# Nanobody mutants against the phosphatase SixA

The target is the phosphohistidine phosphatase SixA from Gammaproteobacteria.

Target sequence: MQILILRHGEADPYARPDCQRRLTGRGILETEAILSRQLPSLQSVTQIWASPYVRAQETARLVQKILPGIEVQTTDLLVPEANPQRLANAIEAAEMDSVLLVSHQPLVGVFLDWLAGLEPGSHRLGTSALACVETEVIAADCGHLQWVDQP

Starting nanobody sequence: EVQLVESGGGLVQAGGSLRLFCAASGFTFEDFSMAWLRQAPGKRREWVAYIKNEENINYADSVRDRFTISRDNAKNTVSLQMNSLKPEDTAIYFCAAIPLGFYFDIRDPDSYQHWGQGTQVTVSS

Backbone model:
């Protein structure tokens, strides 16, 4: 199973409330560059799961532009402080070959480190960072981090 | 492996009652919302009833006051009590599931991630 983890693009740090912060122009361009570089790896994606926060939804829409025909599923399992075990359980139950997760720190870092058996905090995914993990089971230390790409 | 297995279907006269059951396995049952949908011959699947918990239950207008959905988290089952059955209720009835926390339209069959094989309900006049 392939799990792609995308942290939303750079967003306006001063907008309120936090969940309504929109991508900056730089955030859009950086995300588009990452998606263009990794397009070959993205071709196998069958589902996009995204946080309900505006910046994650806008980031997921940029993915849809290059993968047109894949719907975005919105879930609270991908908000910044979501429980990584509930995310893991949902991914396992979905029985998919490939999923792209559009989410936030701290969740993306905690989930990646947990899945791939990395030291906590060893990978700080910046905005627009895209990580690829391959695993046979969705459990602690069972994933293999294939690559990380950042702006 | 996620599995949903329906039972309790059959032939019944109009005005009669049936109780359908769905046994779930392969996932943490309490982390999912459950639903019943049905497909009549030659028609699209249509939503019938939805349950998150005892405080969040919804019914299609055509079955409200006649059907009751319930779930038993200890047994990993969901059931549908169907009373005052009509010939129009004749269909294959499907158990379906979606994880909690997803944003979706409960009335849209395409929203549900997991499906049982279905159980036939036939209401004769």
């Amino acid at each position: 199973m392939q799990i792609l983890i995308l942290r939303h693009g750079e967003a306006d740090p001063y907008a309120r409330p936090d969940c309504q912060r929109r991508l900056t122009g730089r955030g859009i361009l950086e995300t588009e560059a990452i998606l263009s570089r990794q397009l070959p790896s993205l071709q196998s994606v069958t589902q996009i799961w995204a946080s309900p926060y505006v910046r994650a939804q806008e980031t997921a829409r940029l993915v849809q532009k290059i993968l047109p025909g894949i719907e975005v599923q919105t879930t609270d399992l991908l908000v910044p402080e979501a429980n990584p075990q509930r995310l893991a359980n949902a991914i396992e139950a979905a029985e998919m070959d490939s999923v792209l997760l559009v989410s936030h720190q701290p969740l993306v870092g905690v989930f990646l480190d947990w899945l791939a058996g990395l030291e906590p905090g060893s990978h700080r995914l910046g905005t627009s960072a895209l990580a690829c993990v391959e695993t046979e089971v969705i459990a602690a230390d069972c994933g293999h981090l294939q690559w990380v790409d950042q702006p | 492996e996620v599995q949903l297995v329906e039972s309790g279907g059959g032939l019944v006269q109009a005005g009669g009652s049936l109780r359908l059951f769905c046994a779930a396995s392969g996932f943490t049952f309490e982390d999912f919302s459950m639903a019943w949908l049905r497909q009549a011959p030659g028609k699209r699947r249509e939503w019938v009833a939805y349950i998150k918990n005892e405080e969040n239950i919804n019914y299609a207008d055509s079955v409200r006051d006649r059907f009751t959905i319930s779930r038993d988290n200890a047994k990993n089952t969901v059931s549908l009590q169907m009373n005052s059955l009509k010939p129009e209720d004749t269909a294959i009835y499907f158990c379906a599931a979606i994880p909690l926390g997803f944003y979706f339209d409960i009335r849209d069959p395409d929203s549900y991630q997991h499906w049982g094989q279905g159980t036939q309900v036939t209401v004769s006049s």

Every structure and binding effect described here is computed, and none is measured.

## CDR3 position 113 and CDR1 position 31

The first mutant has tryptophan in place of Gln113 in the nanobody's CDR3 (numbering is sequential along each chain), and it is far more likely to bind, by the model. The starting design cannot be placed reliably on the target, whereas Trp113 rests against SixA's Trp49 and Ala94. The broad indole ring probably covers this nonpolar patch better than glutamine can. This mutant becomes the current lead.

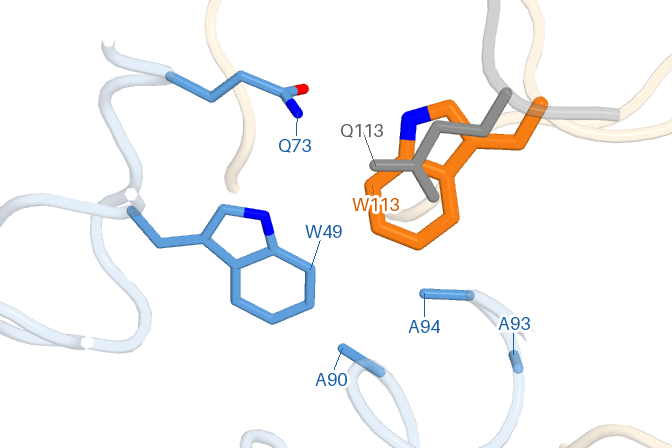
Tryptophan in place of Gln113, with the old side chain gray, the new one orange and target residues, including Trp49, Ala93 and Ala94, blue. In every panel, a dashed line is a polar contact in that particular model; the text follows the consensus of the predictions, so the two can differ.

Glutamate in place of Asp31, in CDR1, is predicted to improve binding. Asp31 forms a salt bridge with the target's Arg86 and a hydrogen bond to its Asn89. Glu31 gives up the salt bridge but keeps the hydrogen bond and lies against Asn89, while the backbone of the nanobody's Leu100 gains a hydrogen bond to Arg86. The extra methylene may allow a better fit along this helix. The replacement is carried forward.

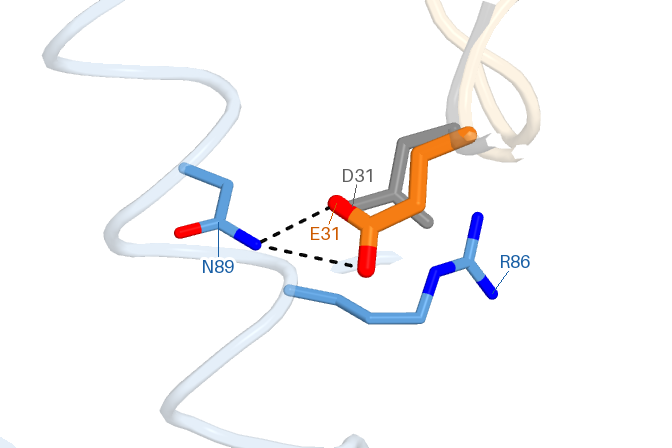
Glutamate in place of Asp31, beside target residues Arg86 and Asn89.

## Along the CDR3 loop

With glutamine in place of Tyr103, the nanobody is less likely to bind than the current lead, by the model. Tyr103 lies across the target's Pro52, Thr74, Thr75 and Asp76, hydrogen-bonds to Asp76 and pairs its backbone with that of Thr74. Gln103 retains only the interactions with Thr74, which suggests that the ring and its polar tip add to what the backbone provides. Tyrosine stays.

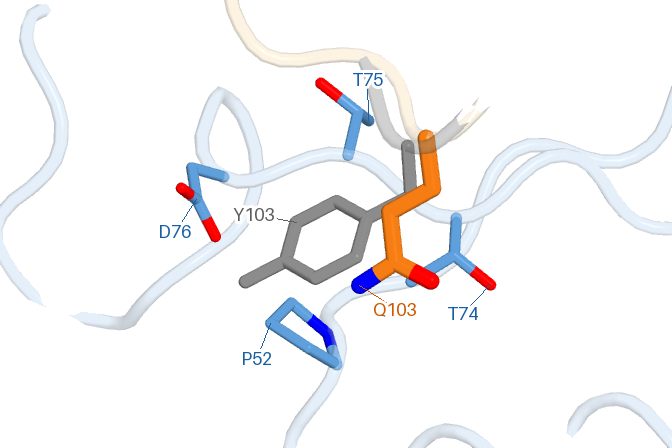
Glutamine in place of Tyr103, with target residues Pro52, Thr74, Thr75 and Asp76.

The next mutant combines valine in place of Phe104 with serine in place of Asp110, and the pair is predicted to improve binding. Neither position makes lasting contact with SixA, before or after. Elsewhere, the nanobody's Glu31 now leans on the target's Arg86, and Trp113 reaches the target's Ala93. The effect may be indirect, through the shape of the loop, and cannot be assigned to either replacement. Both join the current lead.

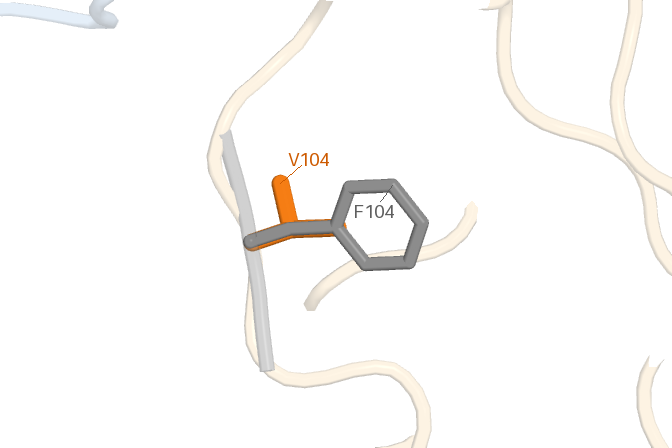
Valine in place of Phe104, with no target residue near enough to be drawn.

Proline in place of Trp113 is predicted to impair binding. Tryptophan spans the target's Trp49, Ala93 and Ala94, and the small proline ring holds on to none of them. The nanobody's Val2 also parts from the target's Glu95, and its His114 loses a hydrogen bond to the Ala93 backbone, so the disturbance appears to spread. The current lead is unchanged.

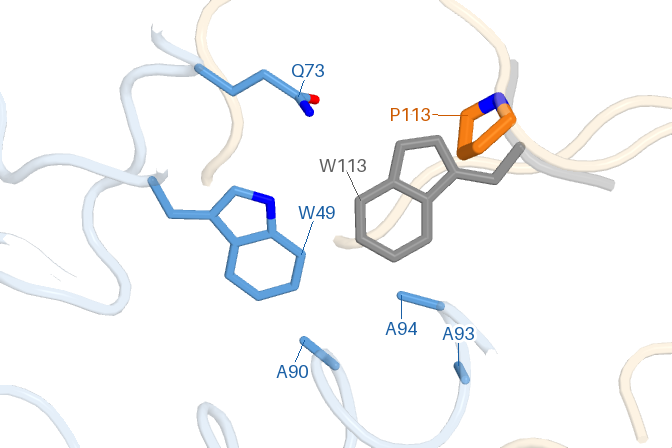
Proline in place of Trp113, near target residues Trp49, Ala93 and Ala94.

A mutant with glutamine in place of both Leu100 and Phe102 is far less likely to bind, by the model. In the current lead, Leu100 only grazes the target's Leu77 and Arg86, while Phe102 nestles among its Trp49, Gln73, Thr75 and Leu77. The mutant has no dependable position on SixA and is dropped. Losing the phenyl ring seems the likelier cause, but the paired change does not establish that.

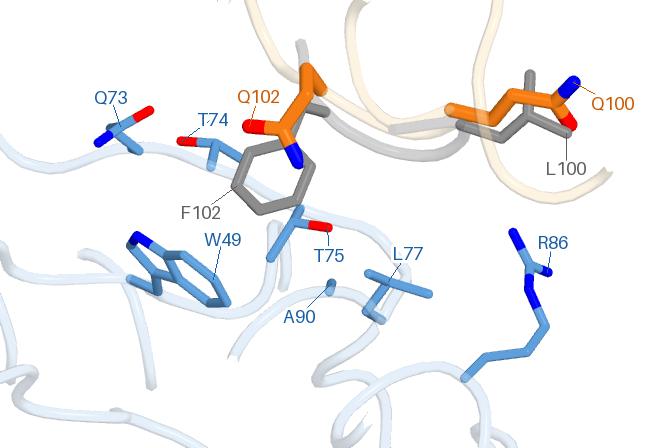
Glutamine in place of Leu100 and Phe102, overlaid on the earlier design's pose near target residues Trp49, Gln73, Thr75, Leu77 and Arg86.

Methionine in place of Phe102 is predicted to impair binding severely. Met102 still meets the target's Trp49, Gln73 and Thr75 but no longer touches Leu77. Hydrophobic character alone therefore seems insufficient, and a flat, rigid ring probably fills this site better than a flexible chain. Phenylalanine is retained.

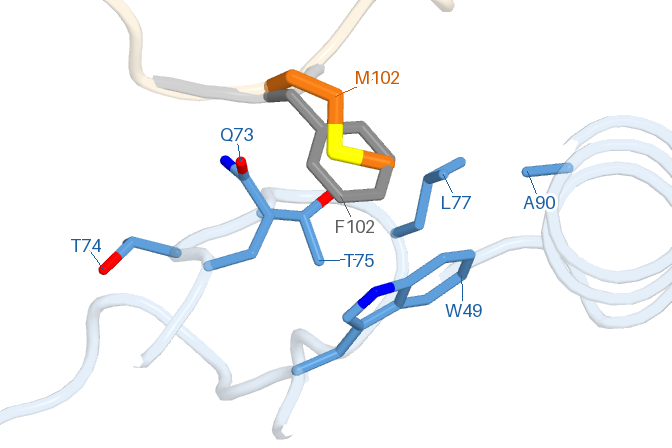
Methionine in place of Phe102, among target residues Trp49, Gln73, Thr75 and Leu77.

By the model, isoleucine in place of Tyr103 makes the nanobody less likely to bind. Like glutamine, it keeps the backbone hydrogen bond and contact with the target's Thr74 but loses Pro52, Thr75 and Asp76. The nanobody's Glu31 also slips off the target's Arg86. Since a polar and a nonpolar side chain shed the same contacts, tyrosine's reach and shape probably matter, and it remains in the current lead.

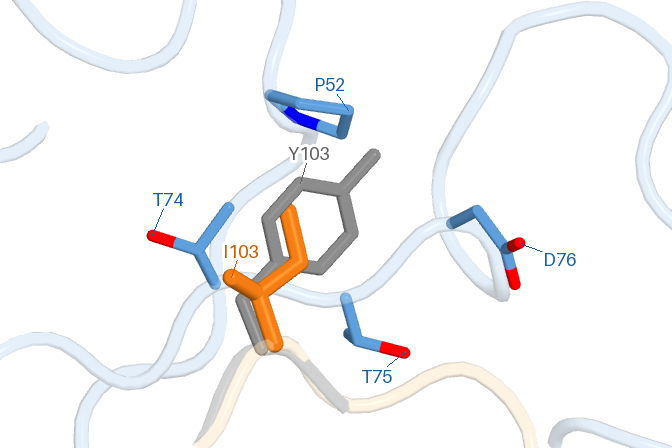
Isoleucine in place of Tyr103, with target residues Pro52, Thr74, Thr75 and Asp76.

## CDR1 and the middle of CDR3

Tyrosine in place of Glu31 leaves the nanobody far less likely to bind, by the model. Tyr31 still lies against the target's Arg86 and Asn89, but the hydrogen bond to Asn89 is gone. Aspartate and glutamate both supply that bond and a negative charge near the arginine, so losing these features may explain the decline. Glutamate is kept.

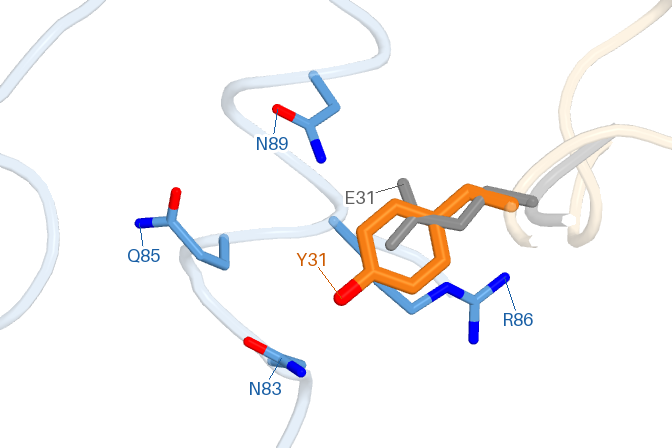
Tyrosine in place of Glu31, near target residues Asn83, Gln85, Arg86 and Asn89.

Histidine in place of both Gly101 and Tyr103 is predicted to impair binding. His101 preserves glycine's backbone hydrogen bonds to the target's Thr75 and Asp76 and adds contact with its Leu77. His103 reproduces tyrosine's interactions except for the contact with Thr75. The smaller ring at 103 or the added bulk at 101 could be responsible, and this mutant does not separate them. Neither is adopted.

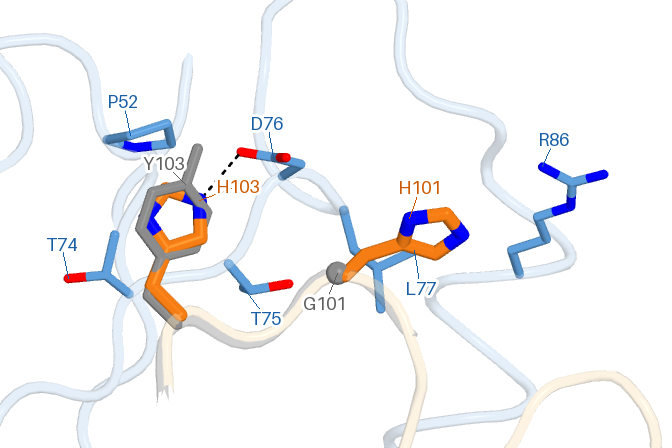
Histidine in place of Gly101 and Tyr103, with target residues Pro52, Thr74, Thr75, Asp76 and Leu77.

When methionine in place of Phe102 accompanies histidine in place of Tyr103, the mutant is far less likely to bind, by the model. Met102 touches only the target's Gln73 and Thr75, losing Trp49 and Leu77, and His103 again misses Thr75. Methionine alone already carries a large predicted penalty, so the share due to histidine is unclear. The current lead stands.

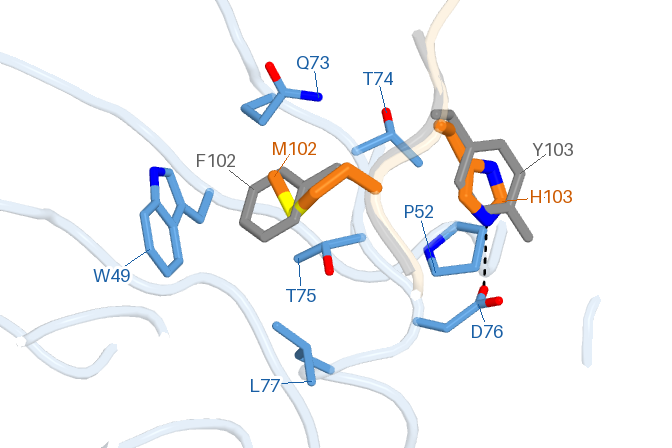
Methionine in place of Phe102 and histidine in place of Tyr103, near target residues Trp49, Pro52, Gln73, Thr75, Asp76 and Leu77.

In CDR1, leucine in place of Phe27 together with asparagine in place of Phe32 is predicted to impair binding. Phe32 sits against the target's Ala93, which Phe27 only brushes. Neither new residue keeps a consistent hold on SixA, and the nanobody's Val2 loses contact with the target's Glu95. One or both rings may help seat this edge of the interface, and both are retained.

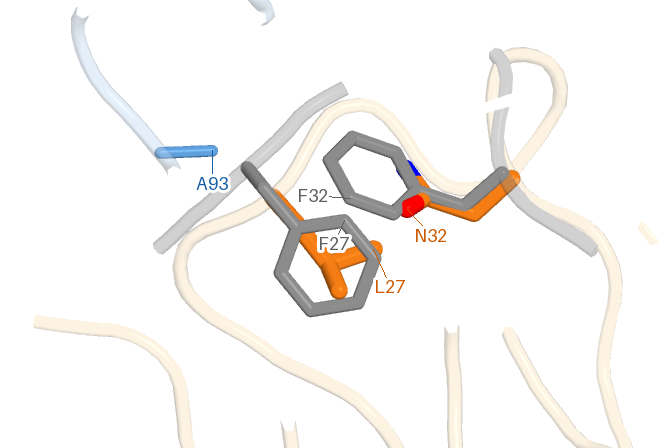
Leucine in place of Phe27 and asparagine in place of Phe32, beside target residue Ala93.

Aspartate in place of Glu31, paired with tryptophan in place of Pro99 in CDR3, is predicted to impair binding greatly. In the current lead, Glu31 engages the target's Arg86 and Asn89, and Pro99 rests on its Ala90. The mutant yields no trustworthy complex and is set aside. Aspartate is compatible with a defined interface in an earlier design, so the bulky tryptophan is the stronger suspect, although it is not tested alone.

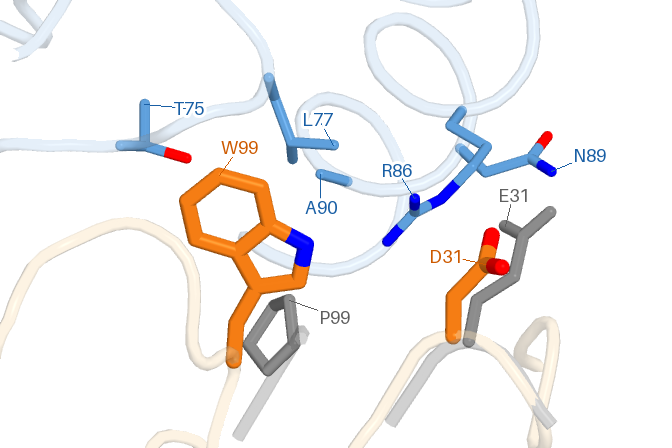
Aspartate in place of Glu31 and tryptophan in place of Pro99, overlaid on the earlier design's pose near target residues Arg86, Asn89 and Ala90.

## CDR3 positions 101, 102 and 113

The mutant carrying asparagine in place of Gly101 and phenylalanine in place of Trp113 is far less likely to bind, by the model. Gly101 had bonded through its backbone to the target's Thr75 and Asp76, and Trp113 had covered its Trp49, Ala93 and Ala94. With both altered, the nanobody's placement is too uncertain for contacts to show which change matters more. Neither is carried forward.

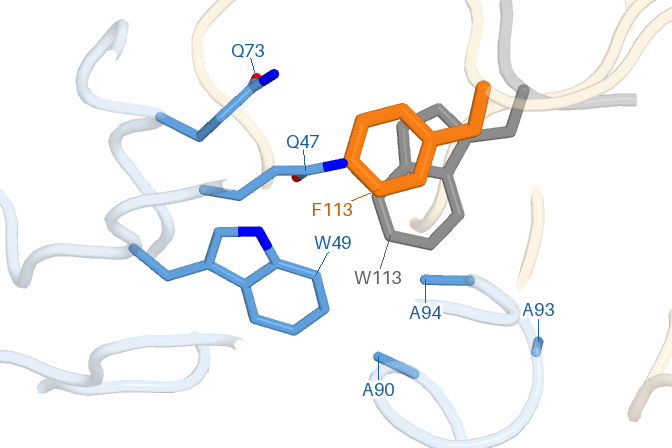
Phenylalanine in place of Trp113, near target residues Trp49, Ala93 and Ala94.

Valine in place of Phe102 is predicted to impair binding sharply. This single replacement leaves no reliable bound arrangement. The short, branched side chain probably cannot bridge the target's Trp49, Gln73, Thr75 and Leu77 as the phenyl ring does, in keeping with the methionine result. Phe102 stays.

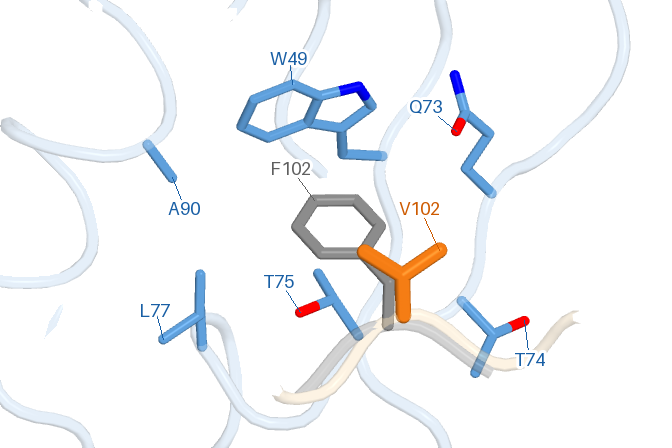
Valine in place of Phe102, overlaid on the earlier design's pose among target residues Trp49, Gln73, Thr75 and Leu77.

With alanine in place of Gly101, the model finds the nanobody less likely to bind. The backbone hydrogen bonds to the target's Thr75 and Asp76 persist, and alanine adds contact with its Leu77, so the contacts do not explain the result. The loop may favor a backbone shape that glycine adopts most easily, which would also fit the mutants containing histidine or asparagine here. Glycine is kept.

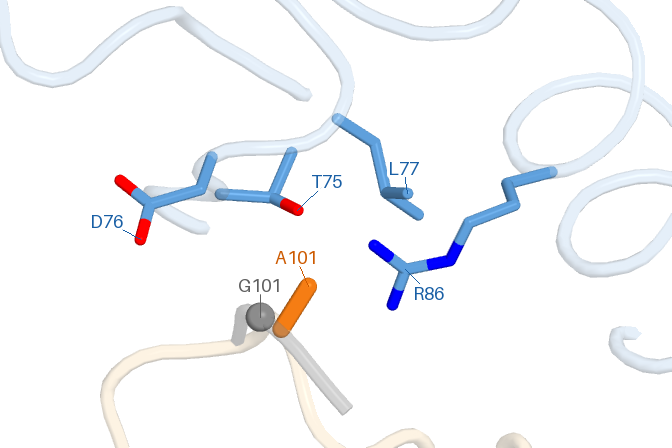
Alanine in place of Gly101, with target residues Thr75, Asp76, Leu77 and Arg86.

Methionine in place of Trp113 is predicted to impair binding. Met113 reaches the target's Trp49 but not its Ala93 or Ala94, and a new contact between the nanobody's His114 and Ala94 does not make up the difference. The indole's advantage seems to be a width that spans both strand and helix. The current lead keeps tryptophan.

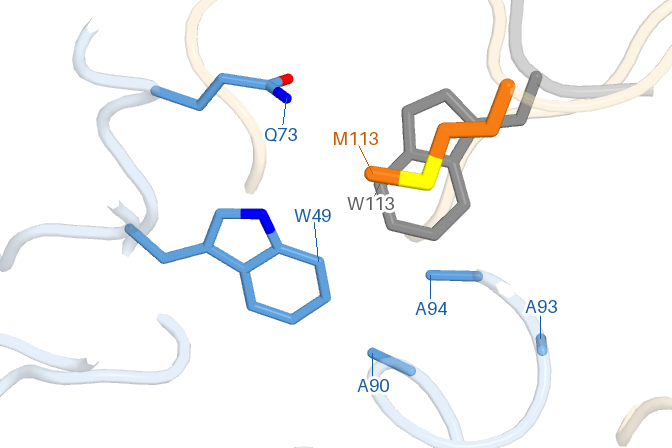
Methionine in place of Trp113, near target residues Trp49, Ala93 and Ala94.

## The whole interface

The best design of the series has glutamate in place of Asp31, valine in place of Phe104, serine in place of Asp110 and tryptophan in place of Gln113. By the model, it is far more likely to bind than the starting nanobody, and its interface is predicted with confidence.

Final nanobody sequence: EVQLVESGGGLVQAGGSLRLFCAASGFTFEEFSMAWLRQAPGKRREWVAYIKNEENINYADSVRDRFTISRDNAKNTVSLQMNSLKPEDTAIYFCAAIPLGFYVDIRDPSSYWHWGQGTQVTVSS

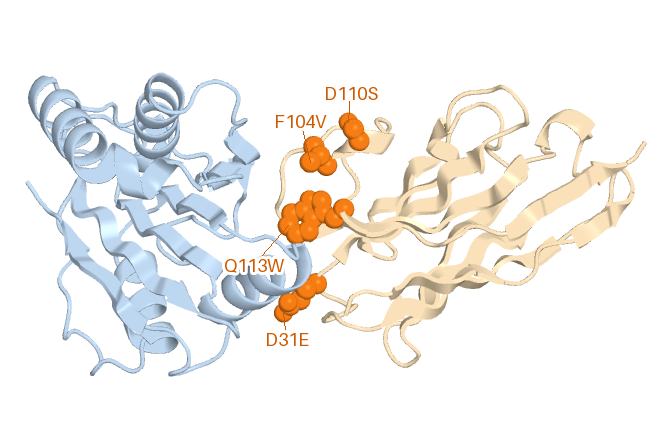
The whole final complex, with SixA pale blue, the nanobody pale orange and the side chains that differ from the start as orange spheres.

The predictions favor a binder that presents aromatic CDR3 side chains to SixA. Phenylalanine at 102 fits among the target's Trp49, Gln73, Thr75 and Leu77, and tryptophan at 113 links that same Trp49 to the helix at Ala93 and Ala94. Tyrosine at 103 covers the target's Pro52 and Thr74 to Asp76, with a hydrogen bond to Asp76. Backbone hydrogen bonds from positions 101 and 103 align the loop along this stretch, and glycine is preferred at 101.

Along the target's helix, the predictions favor glutamate at binder position 31, beside Arg86 and hydrogen-bonded to Asn89. The nanobody's Pro99 and Phe32 offer nonpolar surfaces to the target's Ala90 and Ala93, although the case for keeping them rests on paired replacements. Its Val2 and His114 complete this edge at the target's Ala93 and Glu95. Valine at 104 and serine at 110 are favored as a pair, without lasting contacts of their own.

By the model, the changes to avoid are nonaromatic side chains at 102, 103 or 113, an added side chain at 101 and tyrosine at 31. Shape appears to count for more than hydrophobicity alone, and an extra contact or a salt bridge does not by itself ensure better predicted binding.